Engineer: The target is the OmpA-like domain of outer membrane protein 40 from Porphyromonas gingivalis: PTVTRVVVDNVVYFRINSAKIDRNQEINVYNTAEYAKTNNAPIKVVGYADEKTGTAAYNMKLSERRAKAVAKMLEKYGVSADRITIEWKGSSEQIYEENAWNRIVVMTAAE

The starting antibody Fv is: VH: QVQLVQSGAEVKKPGASVKVSCKAFGYTFTNYFIHWVRQAPGQGLEWVGWILPSEGITNYAQKFQGRVTMTRDTSISTAYMELSRLRSDDTAVYYCARDLGDGFAMGIWGQGTMVTVSS VL: DIQMTQSPSSVSASVGDRVTIACRASESVRSKLNWYQQRPGKAPQLLIYAASTLQSGVPSRFSGSGSGTDFTLTINSLQPEDFATYYCQQSYSDPVTFGGGTKLEIK

Predicted structure:
């Protein structure tokens, strides 16, 4: 039988050139962690950077640092590391037309 | 007003080190990359590296890897470039330059620091 | 590394002329191409960033165009103060690289 999946996307926004998770963003990580623990769901964490600041190589490293910061915080909130998949795209993919809105990590929890 | 002010000219012997300073005024120092660019007499511009002061993260041109160290002191809004094991072909004017924030263009330049390496 | 090739390496022109300087990247830099002016004895100054955006305070006779690998700086109605060397520079990929420069001499 086919299992019906529920997918939850949540986003952490970052300041320019920063991989620090601001306090007002921590609730988004906490909520994702609680959902994943309750539903025994794995989490995919994908980091991004805007394309107007820095070089492509810098942005690849920045997006990696952002993704790892979020993954570390998910672990702090009780998600097992083996349930977390981490990816980063640098500035190679821009999700939003507004440049600053691409300074993000997307967390996806699927049952 | 935004400006970058560099330390004065240096004369060094081969094998020595030089440390050039770049003090920032008029903006939030930690938020913008500082590039270092040099220009040998009669030559073009050559990128040495950049530093992001908030994180202390650096990237150096391959040619300088192992001989250059870029640092900063955020309490006095100052970036530094130290070049070791100097050779005569390191004789150049060394510039610091700040990026534009949302661009990676060098919008603000220091006045330059002449470093002369001679025996 | 992305190589930036400027042409011509030098050009002589008269006041009032239109001058065009080319810059070619060895691979795409998208629109992350910047132009600088350096007058003798002075630090470089940014003229144009992101291929075509004029820096604040730069006269409108300067313009930039292009994307990908081929870029152009144009000076319309050349003035005596435009005697300088011009550099292109890509900011897309590390290491950041400059073109070899174009020296503009006034006849």

Analyst: Every structure and binding outcome here comes from computation, and none is measured.

Engineer: Numbering sequentially along each chain, what does heavy-chain E55W in CDR-H2 do?

Analyst: The starting design has no reliable placement on the target, so the glutamate has no known partners. With tryptophan, predicted affinity is lower. The placement remains uncertain, so contacts cannot explain the drop, and the starting design stays.

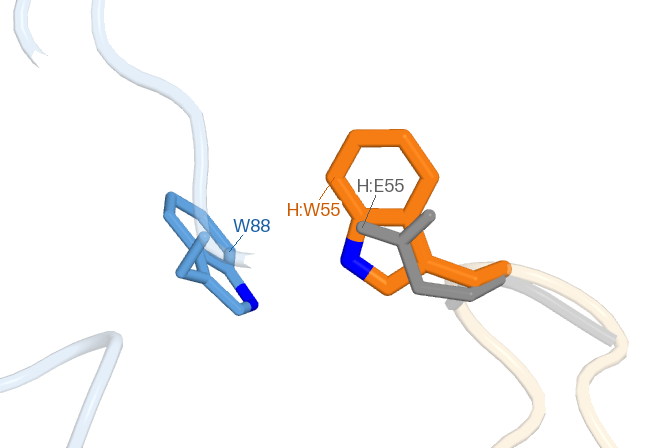
Heavy-chain E55W is shown with target W88, with the old side chain in gray, the new one in orange and the target in blue. Throughout, dashed lines are the polar contacts of just the one model drawn; the text goes by what most predictions agree on, which may be fewer bonds.

Engineer: What about light-chain S93W in CDR-L3?

Analyst: The serine's contacts are likewise unknown. This design is a poorer predicted binder than the start. It also lacks a dependable pose, leaving no structural explanation, and the serine is retained.

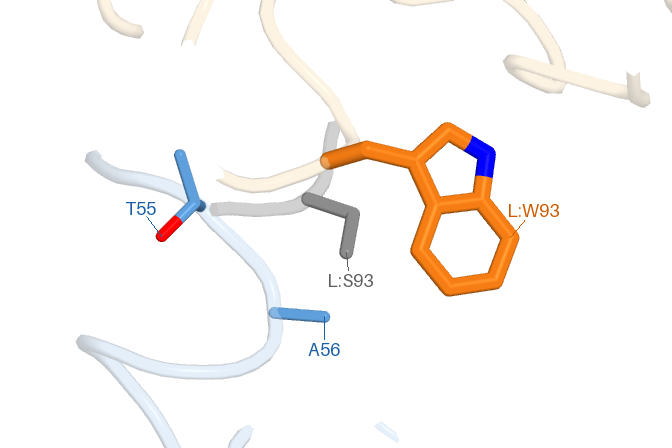
Light-chain S93W is shown with target T55 and A56.

Engineer: How does heavy-chain I57T + light-chain K32M fare?

Analyst: These sit in CDR-H2 and CDR-L1, respectively, and neither has assignable contacts in the starting design. Together they are predicted to impair binding. No clear binding mode emerges, and the effect cannot be pinned on either substitution. Both are dropped.

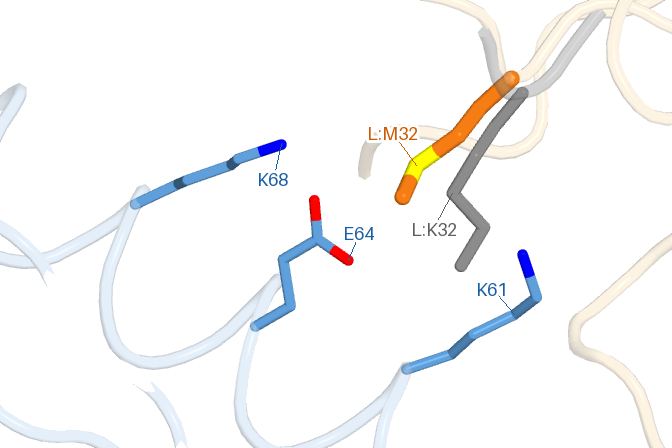
Light-chain K32M is shown with target K61, E64 and K68.

Engineer: And heavy-chain G101L in CDR-H3?

Analyst: The glycine has no established partner either. With leucine, predicted affinity is higher, and this becomes the best design so far. The antibody now takes a credible pose, with heavy-chain L101 resting against target I16. Leucine offers a hydrophobic side chain where glycine has none, and pairing it with the isoleucine probably helps anchor the loop.

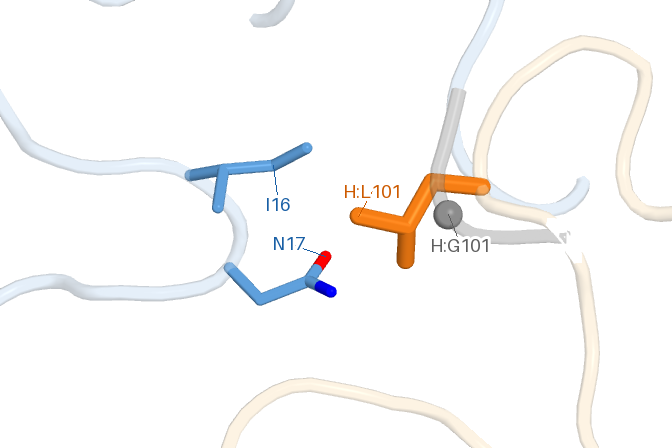
Heavy-chain G101L is shown with target I16 and N17.

Engineer: With that leucine carried forward, what does light-chain K32Y do?

Analyst: This CDR-L1 lysine hydrogen-bonds to the backbone of target E51 and G54. The tyrosine design is a much poorer predicted binder, so lysine stays. The pose becomes unreliable. Lysine's flexible chain and ammonium group can serve several backbone carbonyls at once, which a rigid ring with a single hydroxyl probably cannot match.

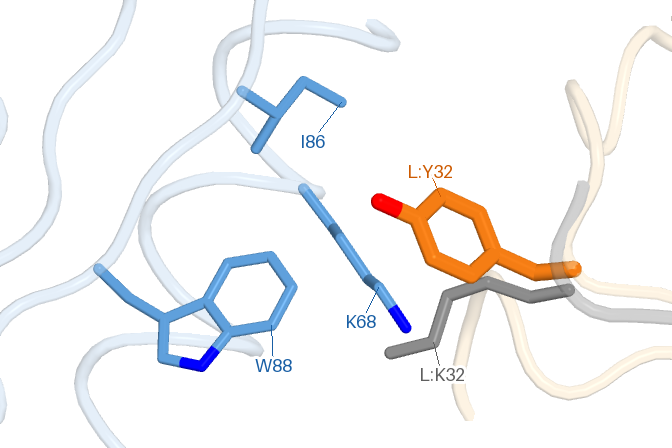
Light-chain K32Y is shown with target K68, I86 and W88.

Engineer: What happens with heavy-chain P53L + light-chain Y92H?

Analyst: Heavy-chain P53, in CDR-H2, has no consistent contact with the target. Light-chain Y92, in CDR-L3, lies against target A56, and their backbones share a hydrogen bond. The pair is predicted to improve binding slightly, and both substitutions join the best design so far.

The new leucine also finds no lasting partner. The histidine keeps the backbone bond but loses the packing, and a salt bridge between heavy-chain E55 and target R65 disappears. These contacts do not explain the small gain, and neither substitution can be credited alone.

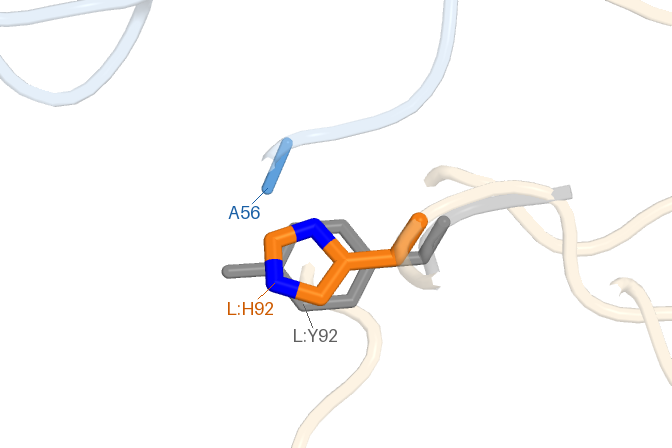
Light-chain Y92H is shown with target A56.

Engineer: What does heavy-chain G103P do on that background?

Analyst: This CDR-H3 glycine only grazes target K52. Predicted affinity is essentially unchanged, and the substitution is not kept. Proline touches that lysine just as lightly. Elsewhere, heavy-chain E55 regains its salt bridge with target R65, heavy-chain L101 gains a backbone hydrogen bond to target T53, and heavy-chain D102 settles against target K52. Why these additions bring no net benefit is unclear.

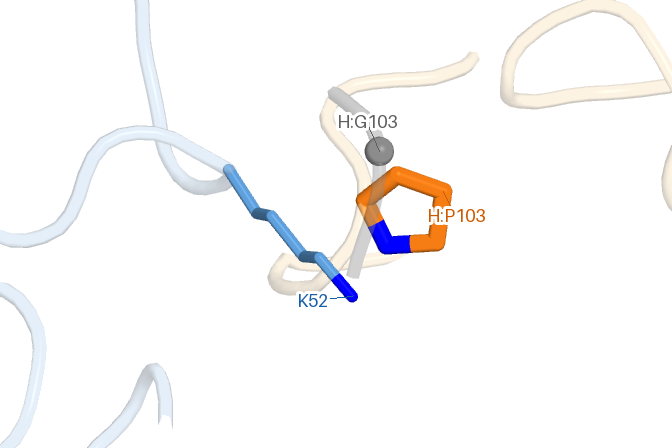
Heavy-chain G103P is shown with target K52.

Engineer: And next door, heavy-chain D102Y?

Analyst: In the best design so far, the aspartate makes only marginal contact with target K52. Tyrosine is predicted to impair binding and is discarded. Its contacts cannot be read with confidence, but losing a negative charge near the target lysine, while adding bulk, is a plausible cause.

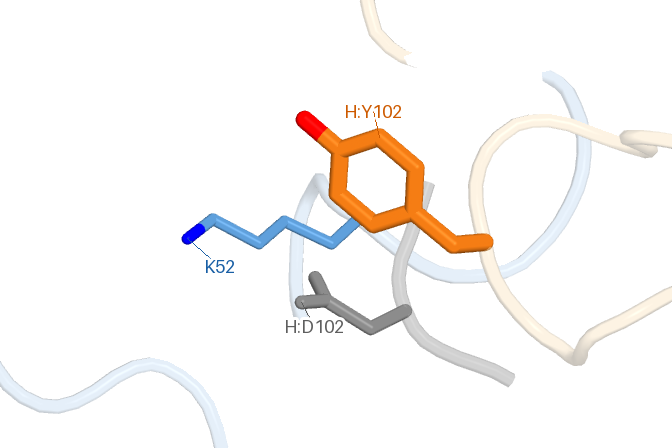
Heavy-chain D102Y is shown with target K52.

Engineer: How about light-chain D94L?

Analyst: This CDR-L3 aspartate sits against target T55 and hydrogen-bonds to it. Predicted affinity is much lower with leucine, so aspartate remains. The antibody no longer has a well-defined placement. Leucine's side chain cannot form hydrogen bonds, which suggests that the threonine needs a polar partner here.

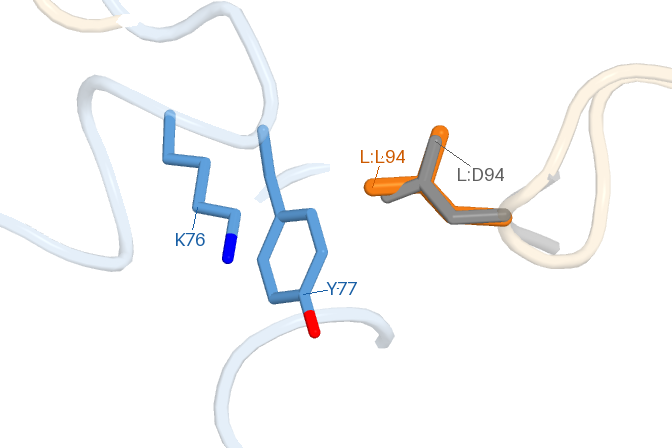
Light-chain D94L is shown with target K76 and Y77.

Engineer: What comes of heavy-chain L52W?

Analyst: This CDR-H2 leucine nestles against target N17, in a loop, and target Y58, in a helix. The design is a far poorer predicted binder and is set aside. No trustworthy pose remains. The large indole may simply not fit the space that leucine occupies.

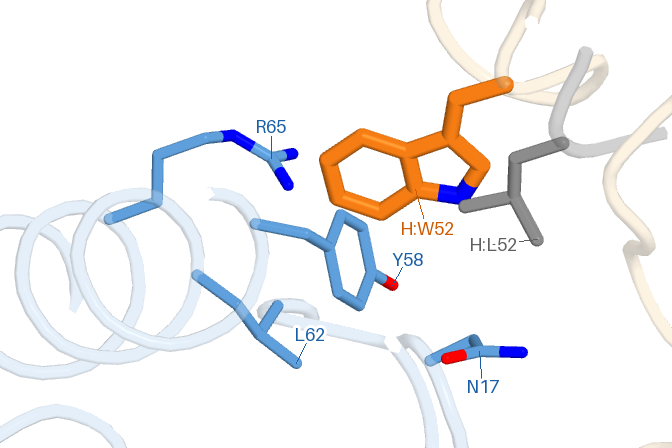
Heavy-chain L52W is shown with target N17, Y58, L62 and R65.

Engineer: What about light-chain S91E?

Analyst: The serine, in CDR-L3, brushes target G54 and T55. Glutamate is predicted to impair binding severely and is not carried forward. The binding mode becomes uncertain. A longer, charged side chain is probably hard to accommodate so close to this target loop.

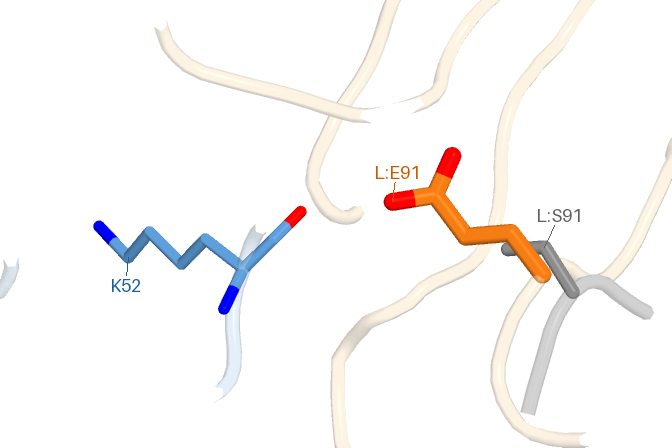
Light-chain S91E is shown with target K52.

Engineer: How does heavy-chain L52F compare with the best design so far?

Analyst: It replaces the same leucine that lies against target N17 and Y58. Predicted affinity is lower, so leucine stays again. Phenylalanine cannot be placed reliably, though its penalty is milder than tryptophan's. Both results fit a site with limited room for a rigid aromatic ring, where the bigger ring costs more.

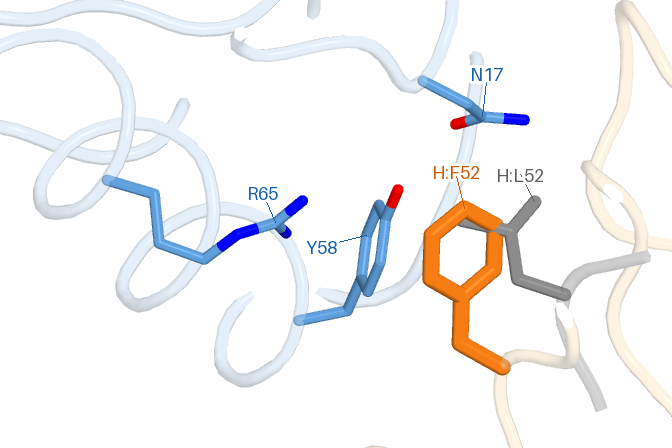
Heavy-chain L52F is shown with target N17, Y58 and R65.

Engineer: And light-chain S91G?

Analyst: This is the serine in faint contact with target G54 and T55. The glycine design is a much better predicted binder and becomes the best design so far. Glycine itself still only skims those residues, and the new contacts arise elsewhere. Heavy-chain D102 and light-chain K32 both pack against target K52, and heavy-chain E55 recovers its salt bridge with target R65.

Removing the side chain may let the antibody seat more closely, or let CDR-L3 adopt a more suitable backbone shape. A shortage of room would also account for the glutamate result.

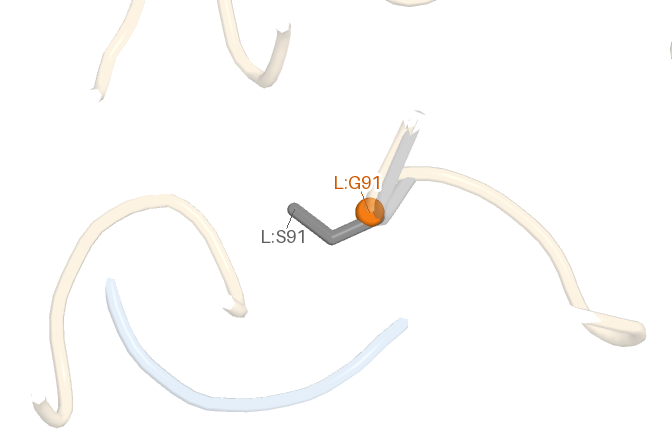
Light-chain S91G is shown with no target residue near enough to be drawn.

Engineer: With that glycine in place, what does heavy-chain F104N do?

Analyst: This CDR-H3 phenylalanine lies across target G54 and T55. Predicted affinity is about the same, so phenylalanine is retained. Asparagine still packs against target G54 and adds a hydrogen bond to its backbone. However, packing with target T55 is lost, as is a salt bridge between heavy-chain D102 and target K52. The gain and losses may roughly cancel.

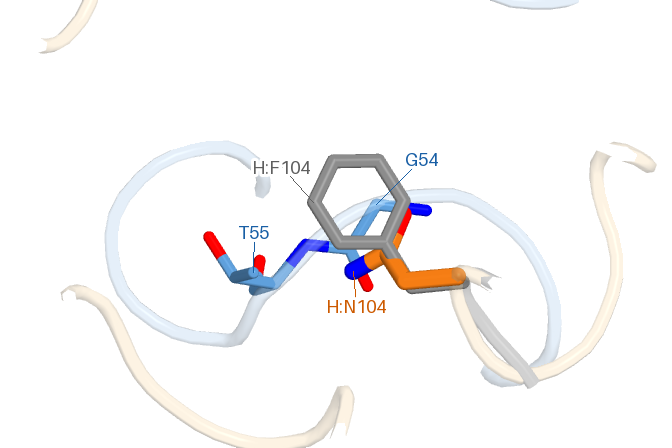
Heavy-chain F104N is shown with target G54 and T55.

Engineer: Which design is best overall?

Analyst: The one carrying heavy-chain P53L+G101L and light-chain S91G+Y92H. Its predicted affinity is much higher than that of the start, although confidence in the modelled interface is only moderate. Its sequence is: VH: QVQLVQSGAEVKKPGASVKVSCKAFGYTFTNYFIHWVRQAPGQGLEWVGWILLSEGITNYAQKFQGRVTMTRDTSISTAYMELSRLRSDDTAVYYCARDLLDGFAMGIWGQGTMVTVSS VL: DIQMTQSPSSVSASVGDRVTIACRASESVRSKLNWYQQRPGKAPQLLIYAASTLQSGVPSRFSGSGSGTDFTLTINSLQPEDFATYYCQQGHSDPVTFGGGTKLEIK

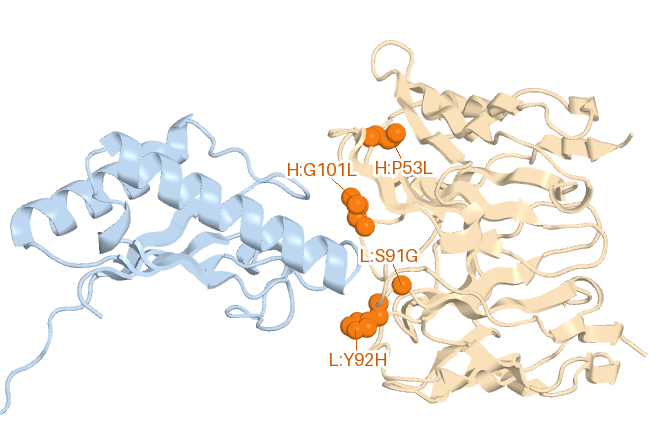
The whole final complex is shown with the target in pale blue, the binder in pale orange and the side chains that differ from the start as orange spheres.

Engineer: So what does this target want from a binder?

Analyst: The predictions favor a close fit around target E51 through A56, with polar partners for that stretch. That means lysine at light-chain 32 for the backbone of target E51 and G54, aspartate at light-chain 94 for target T55, and aspartate at heavy-chain 102 for target K52. Heavy-chain G103 and light-chain H92 add backbone hydrogen bonds with target K52 and A56, respectively. Glycine is strongly favored at light-chain 91, while heavy-chain 104 accepts either phenylalanine or asparagine.

Around target I16, N17 and Y58, they favor hydrophobic packing. Leucine suits heavy-chain 101, which joins heavy-chain N31 against target I16. It also suits heavy-chain 52, which joins heavy-chain F33 and W50 against target Y58. Heavy-chain E55 pairs with target R65, though that salt bridge alone does not track predicted affinity.

The predictions argue against aromatic rings at heavy-chain 52, glutamate at light-chain 91, leucine at light-chain 94, and tyrosine at light-chain 32 or heavy-chain 102. Tryptophan at heavy-chain 55 or light-chain 93 is also disfavored, at least in the starting design.